# A nanobody against an AMMECR1 domain-containing protein

A lone cysteine sat on a strand of the binding site, among hydrophobic side chains and close to an arginine-bearing loop. The site belonged to an AMMECR1 domain-containing protein, and the binder was a nanobody (VHH). All structures were computed rather than measured, as was every verdict on whether an edit strengthened, weakened or preserved binding.

Target sequence: MREFHLTLTDEEKRFCKELARYAIACGLGRAGEKPVCESDTLRAELGAFVTLKKGGQLRGCMGNVTGDGPLAGTIERMARVSAFEDPRFPPVSAGEAGELDVEISVMGPLTPCPDPELIEIGRHGLYIRKSIHAGLLLPKVAVEQGWDRETFLDQTCVKAGLPKGSWRKPKTEIWWFEAVIF

Starting nanobody: QVQLQESGGGLVQAGGSLRLSCTASGRTSRFNNMGWFRQAPGKDREFVAAIHGVENSTDNAGSVKGRFTISRDNAKNTVYLQMNSLKPEDTAVYYCAAAILFADGLVMRLDYWGQGTQVTVSS

Numbering ran sequentially along each chain, with no antibody scheme applied. In the starting model, CDR3 reached that cysteine, target C61, and ran between target R88 and K159. CDR1 lay along target F84 to P91, and CDR2 met target Y127, R129 and W175. Each candidate was built on and compared with the baseline, the best design up to that point.

## CDR1 and CDR2

The predicted effect of R30S on binding was null. In CDR1, the arginine had hydrogen-bonded to target N64 and rested against M78 and V81, whereas the short serine made no lasting contact. Binder R27 also lost its bond to the target F84 backbone. The arginine's contacts appeared dispensable, and the baseline stayed as it was.

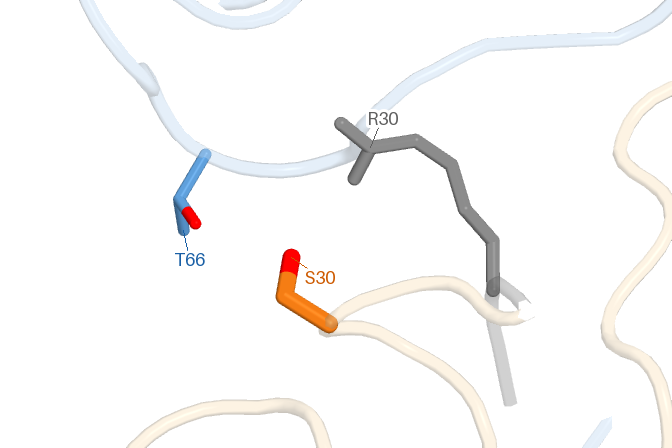
R30S near target T66, with the old binder laid onto the new pose, the old side chain gray, the new one orange and the target blue. Throughout, dashed lines are the polar contacts of just the one model drawn; the description keeps to bonds found in a majority of the models.

N33W/S57Y was worth noting because it severely impaired predicted binding. Binder N33, in CDR1, had touched target I132 and hydrogen-bonded to its backbone, while S57, in CDR2, had bonded to target R129. The edited nanobody could not be placed reliably on the target. Large rings may not have fitted where small polar groups had sat, but neither edit was tested alone. Both were dropped.

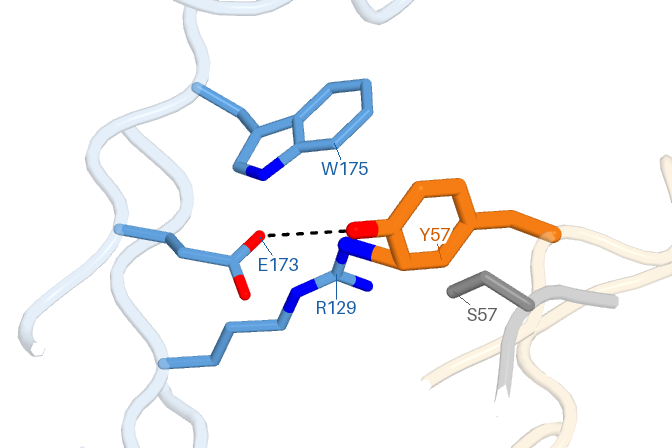
S57Y with target R129, E173 and W175.

For this binder, A50L/V54T hindered modelled binding badly, and the pair was discarded. In CDR2, A50 had only grazed target S131 and I132, while V54 had nestled against target V65, L110 and Y127. Again no trustworthy placement emerged. Leucine could have crowded a tight space, or threonine's hydroxyl could have been ill suited to a hydrophobic patch.

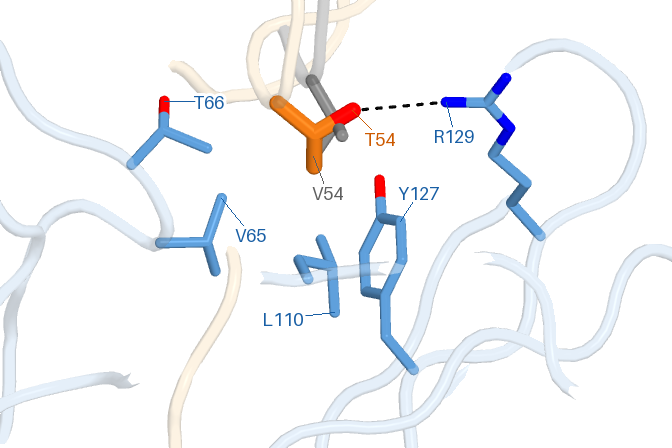
V54T with target V65, T66, L110, Y127 and R129.

## CDR3 and the surrounding groove

The computed effect of M108E/D111M was favorable, and it became the baseline. Glutamate at binder position 108 leaned on target R88 as methionine had, placing a negative charge near the arginine without forming a salt bridge. At 111, an aspartate that had skimmed target H133 gave way to a methionine against I132. Either better charge matching or the new hydrophobic contact could have accounted for the gain.

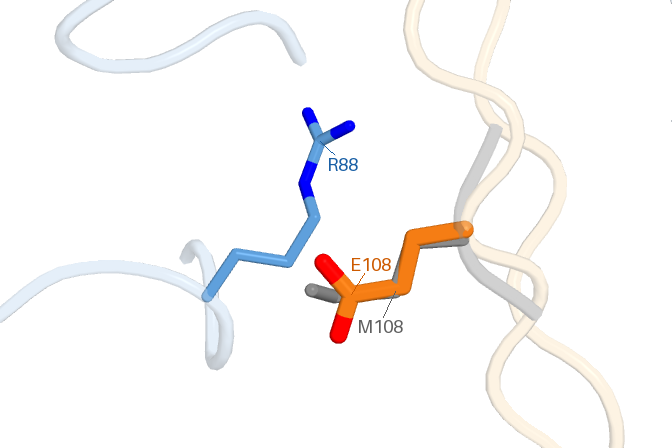
M108E with target R88.

F102L/V107S drew attention by improving predicted binding, and both CDR3 edits were carried forward. Leucine retained the phenylalanine's contact with target R88 but gave up M62 and P87. Serine hydrogen-bonded to R88, where valine had merely brushed target V158 and K159. The loop's other contacts shifted too: binder G105 gained a backbone bond to target K159, L106 moved from target L58 to W147, and D104 lost a salt bridge with K159. Smaller side chains may have let the loop settle more comfortably.

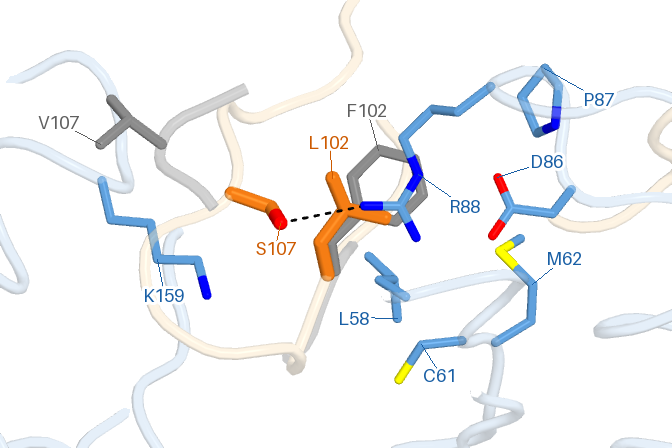
F102L and V107S with target L58, C61, M62, D86, P87, R88 and K159.

R30K/A103W was binding-neutral in the model and was not kept. Lysine traded the arginine's bond to target N64 for a salt bridge with D68. In CDR3, tryptophan extended alanine's contact with target F49 to M62, V65 and L136, but binder I100 lost M62 and L101 lost V65. The pocket evidently had room for the ring, which may simply have taken over surface from its neighbors.

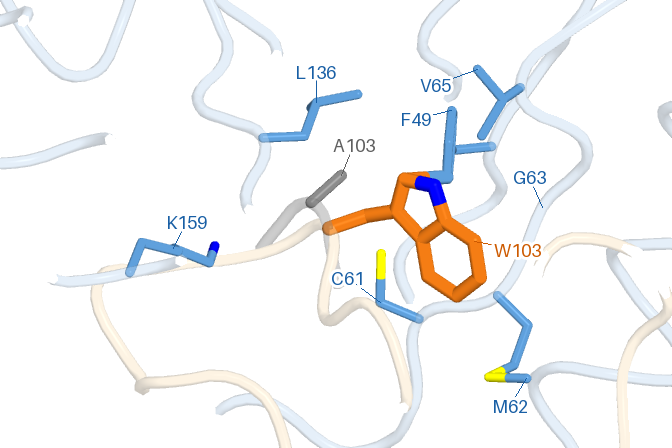
A103W with target F49, C61, M62, G63, V65, L136 and K159.

The predicted effect of Y112W, at the end of CDR3, was unfavorable. Tryptophan pressed against target P87, which tyrosine had hardly reached. Farther along the loop, however, binder G105 lost its bond to target K159 and L106 left W147. The larger ring seemed to buy a local contact at the expense of the loop's seating, so tyrosine stayed.

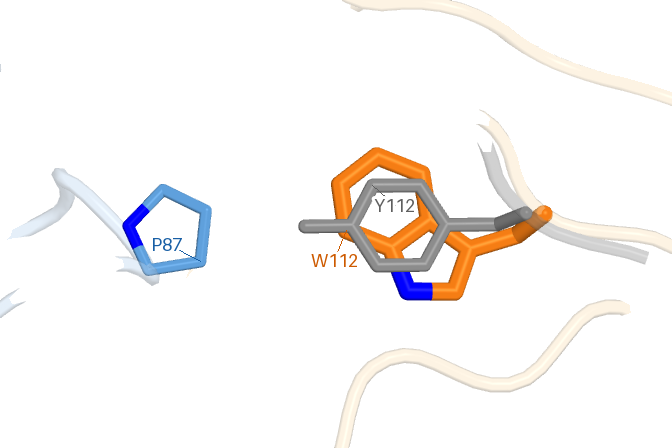
Y112W with target P87.

A99V merited a look because it improved computed binding, and it joined the baseline. Near the start of CDR3, valine packed against target I132, which had been almost beyond alanine's reach. Binder R109 gained a backbone-to-backbone hydrogen bond with target K159, although V54 lost target L110 and L101 lost V65. The branched side chain probably filled a small hydrophobic gap beside the isoleucine.

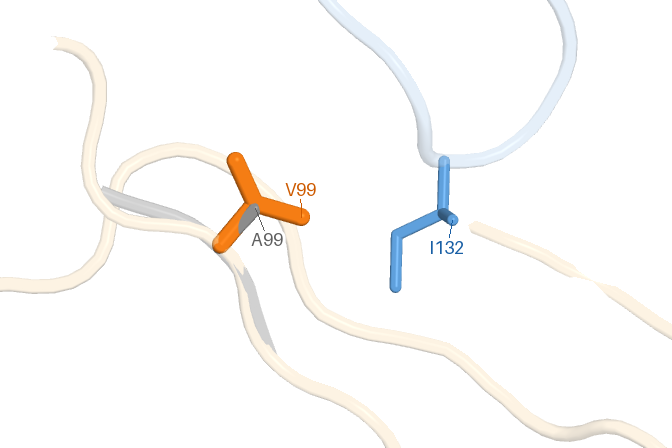
A99V with target I132.

For this nanobody, L101F/L102Y/S107D was expected to hinder binding greatly. Phenylalanine at 101 kept target Y127 and A134 and exchanged G135 for V65 and L136. Tyrosine at 102 added target M62, and aspartate at 107 made a salt bridge with R88. Binder R109, though, lost its backbone bond to target K159. The mostly richer contacts did not explain so large a fall; crowding, or another acid near binder D104 and E108, was a possible cause. None of the edits was retained.

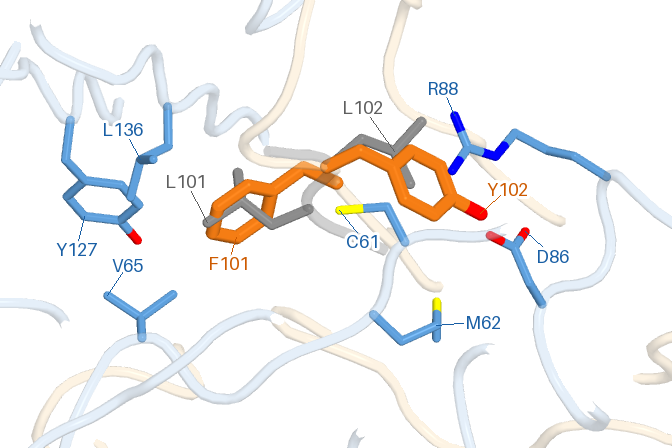
L101F and L102Y with target C61, M62, V65, D86, R88, Y127 and L136.

## Around target R129 and E85

S57T registered no real effect on predicted binding. Threonine preserved the serine's hydrogen bond to target R129, suggesting that this CDR2 position could accommodate an extra methyl group beside the hydroxyl. The baseline kept serine.

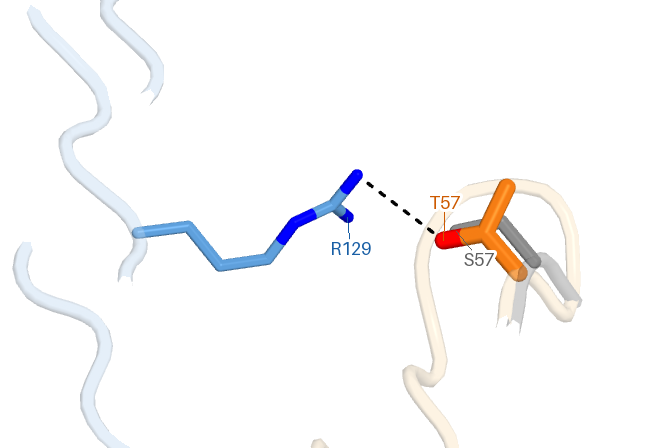
S57T with target R129.

S29A was of interest because it did not move modelled binding. The CDR1 serine had hydrogen-bonded to target E85, and alanine had no persistent partner. That bond apparently contributed little, perhaps because water could replace it. The edit was not adopted.

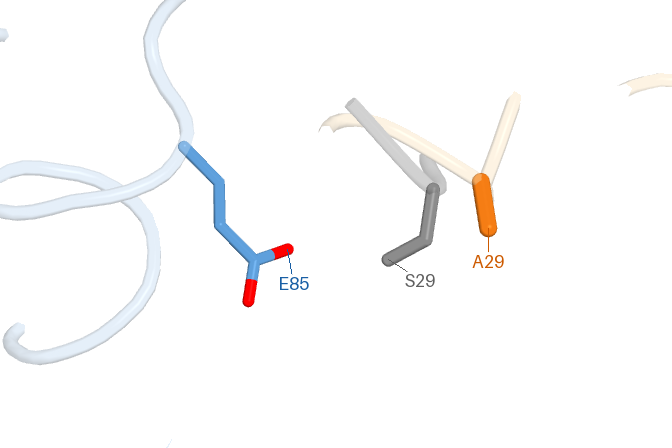
S29A with target E85.

In this design, S29P/V54I/L101S strongly hindered predicted binding and was set aside. Proline lost the bond to target E85, and binder R27 came away from target P91 and the backbones of D86 and F89. Isoleucine at 54 added target L110 and W175, while serine at 101 only skirted the Y127, A134 and G135 that leucine had covered. New salt bridges, from binder R30 to target D68 and binder E55 to target R129, did not compensate. Given the S29A result, a distorted CDR1 or lost hydrophobic packing at 101 seemed likelier causes than the missing serine bond.

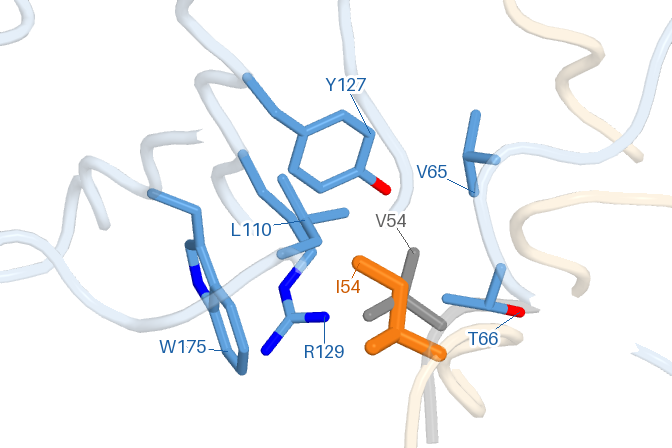
V54I with target V65, T66, L110, Y127, R129 and W175.

## CDR3 from tip to base, with its neighboring loops

The computed effect of R109Q was null, leaving the baseline unchanged. The CDR3 arginine had hydrogen-bonded to target H133 and the A160 backbone. Glutamine gave up those bonds and lay against target G135 and K159, but kept the backbone-to-backbone bond with K159. A positive charge therefore seemed unnecessary here.

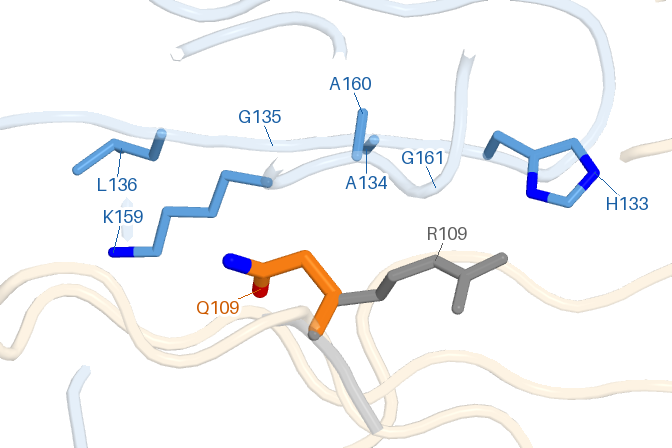
R109Q with target H133, A134, G135, L136, K159, A160 and G161.

D104N was notable for impairing predicted binding. At the CDR3 tip, aspartate had formed a salt bridge with target R88 and touched L58 and C61. Asparagine kept C61 and found a hydrogen bond to target T51, but lost the salt bridge and L58. Since the two side chains are nearly the same size, the missing charge was the likely cause. Aspartate was retained.

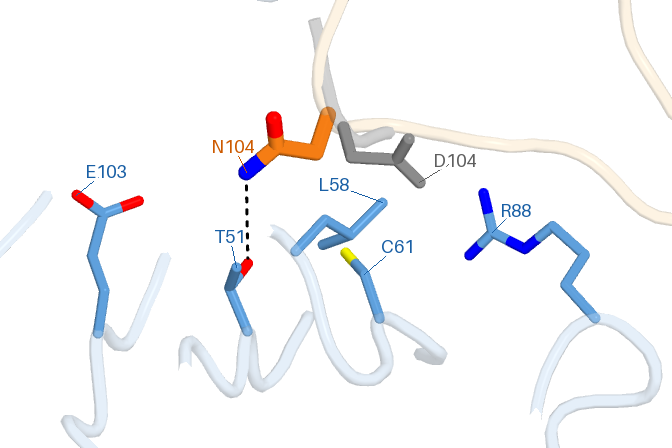
D104N with target T51, L58, C61, R88 and E103.

For this binder, S29N/D59T/A97V hindered modelled binding and was not taken up. Asparagine lost the serine's bond to target E85, and threonine in CDR2 lost the aspartate's faint contact with target S131. Valine at the CDR3 base closed in on target I132, but binder M111 lost that same residue, H52 lost its bond to the target S131 backbone, and I100 left target P87. The space around I132 may have become crowded, though the edits could not be judged separately.

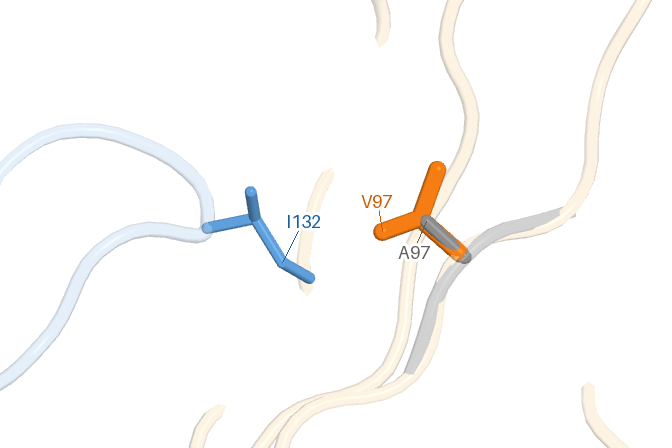
A97V with target I132.

The predicted effect of R30K/L101V/R109Q was favorable, making it the new baseline. Lysine kept the bond to target N64 and touched M78 in place of V81. Valine held only target A134, releasing Y127 and G135. This time glutamine hydrogen-bonded to target H133 and to the backbones of A134 and A160, while retaining the K159 backbone bond. Because R109Q alone had been neutral, the gain seemed to need the other edits; the shorter valine may have made room for glutamine near A134.

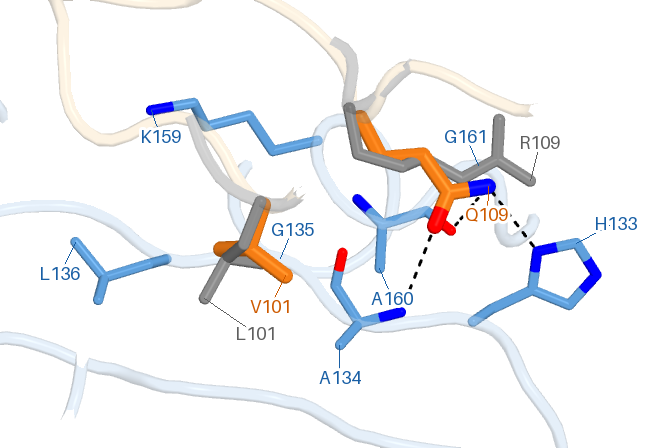
R109Q and L101V with target H133, A134, G135, L136, K159, A160 and G161.

S57N/A98G/V99F stood out for sharply impairing computed binding and was discarded. Asparagine lost the hydrogen bond to target R129, and glycine, like alanine, scarcely met target I132. Phenylalanine spread from I132 onto target H133 and A134, while in CDR1 binder S29 lost its bonds to target E85 and R27 lost packing against F84. An oversized ring, a more flexible CDR3 base or the broken R129 bond could each have contributed.

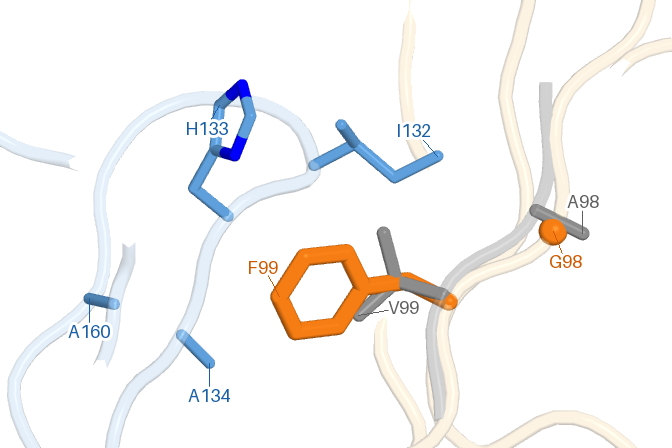
V99F and A98G with target I132, H133, A134 and A160.

## The whole interface

The best design carried R30K/A99V/L101V/F102L/V107S/M108E/R109Q/D111M. Its modelled interface was confident, and its predicted binding was far better than that of the starting nanobody.

Final nanobody: QVQLQESGGGLVQAGGSLRLSCTASGRTSKFNNMGWFRQAPGKDREFVAAIHGVENSTDNAGSVKGRFTISRDNAKNTVYLQMNSLKPEDTAVYYCAAVIVLADGLSEQLMYWGQGTQVTVSS

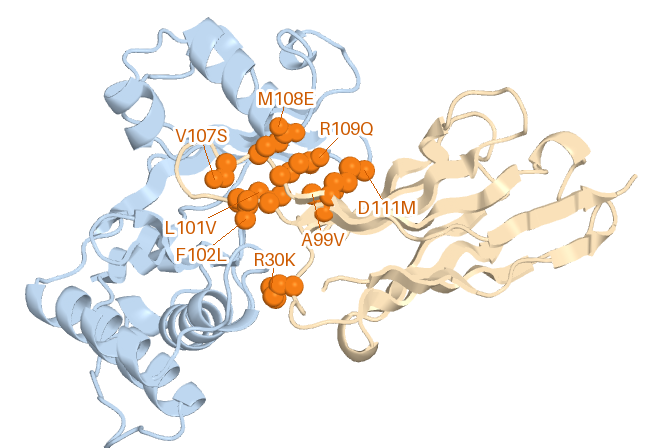
The final complex, with the target pale blue, the binder pale orange and the side chains that differ from the start shown as orange spheres.

The predictions favored a CDR3 that met target R88 with an acid at binder position 104 and ran its backbone along target K159. They also favored a modest hydrophobic side chain, valine, at 99 against target I132. Those preferences had support from single edits. Valine at 101, leucine at 102, serine at 107, glutamate at 108, glutamine at 109 and methionine at 111 helped only as parts of combinations.

Outside CDR3, the favored design kept binder R27 on the backbone of target F84, D86 and F89, N33 on target I132, and V54 on the hydrophobic patch around target V65 and Y127. A small hydroxyl side chain at 57 suited target R129. The side-chain bonds from binder positions 29 and 30 appeared optional.

The models argued against neutralizing D104 and against tryptophan at 112. Less certainly, because other edits came with them, they disfavored aromatic rings at 33, 57, 99, 101 and 102, proline at 29, and polar replacements at 54 or 101. Added contacts often brought no predicted gain, particularly when neighboring residues lost their own.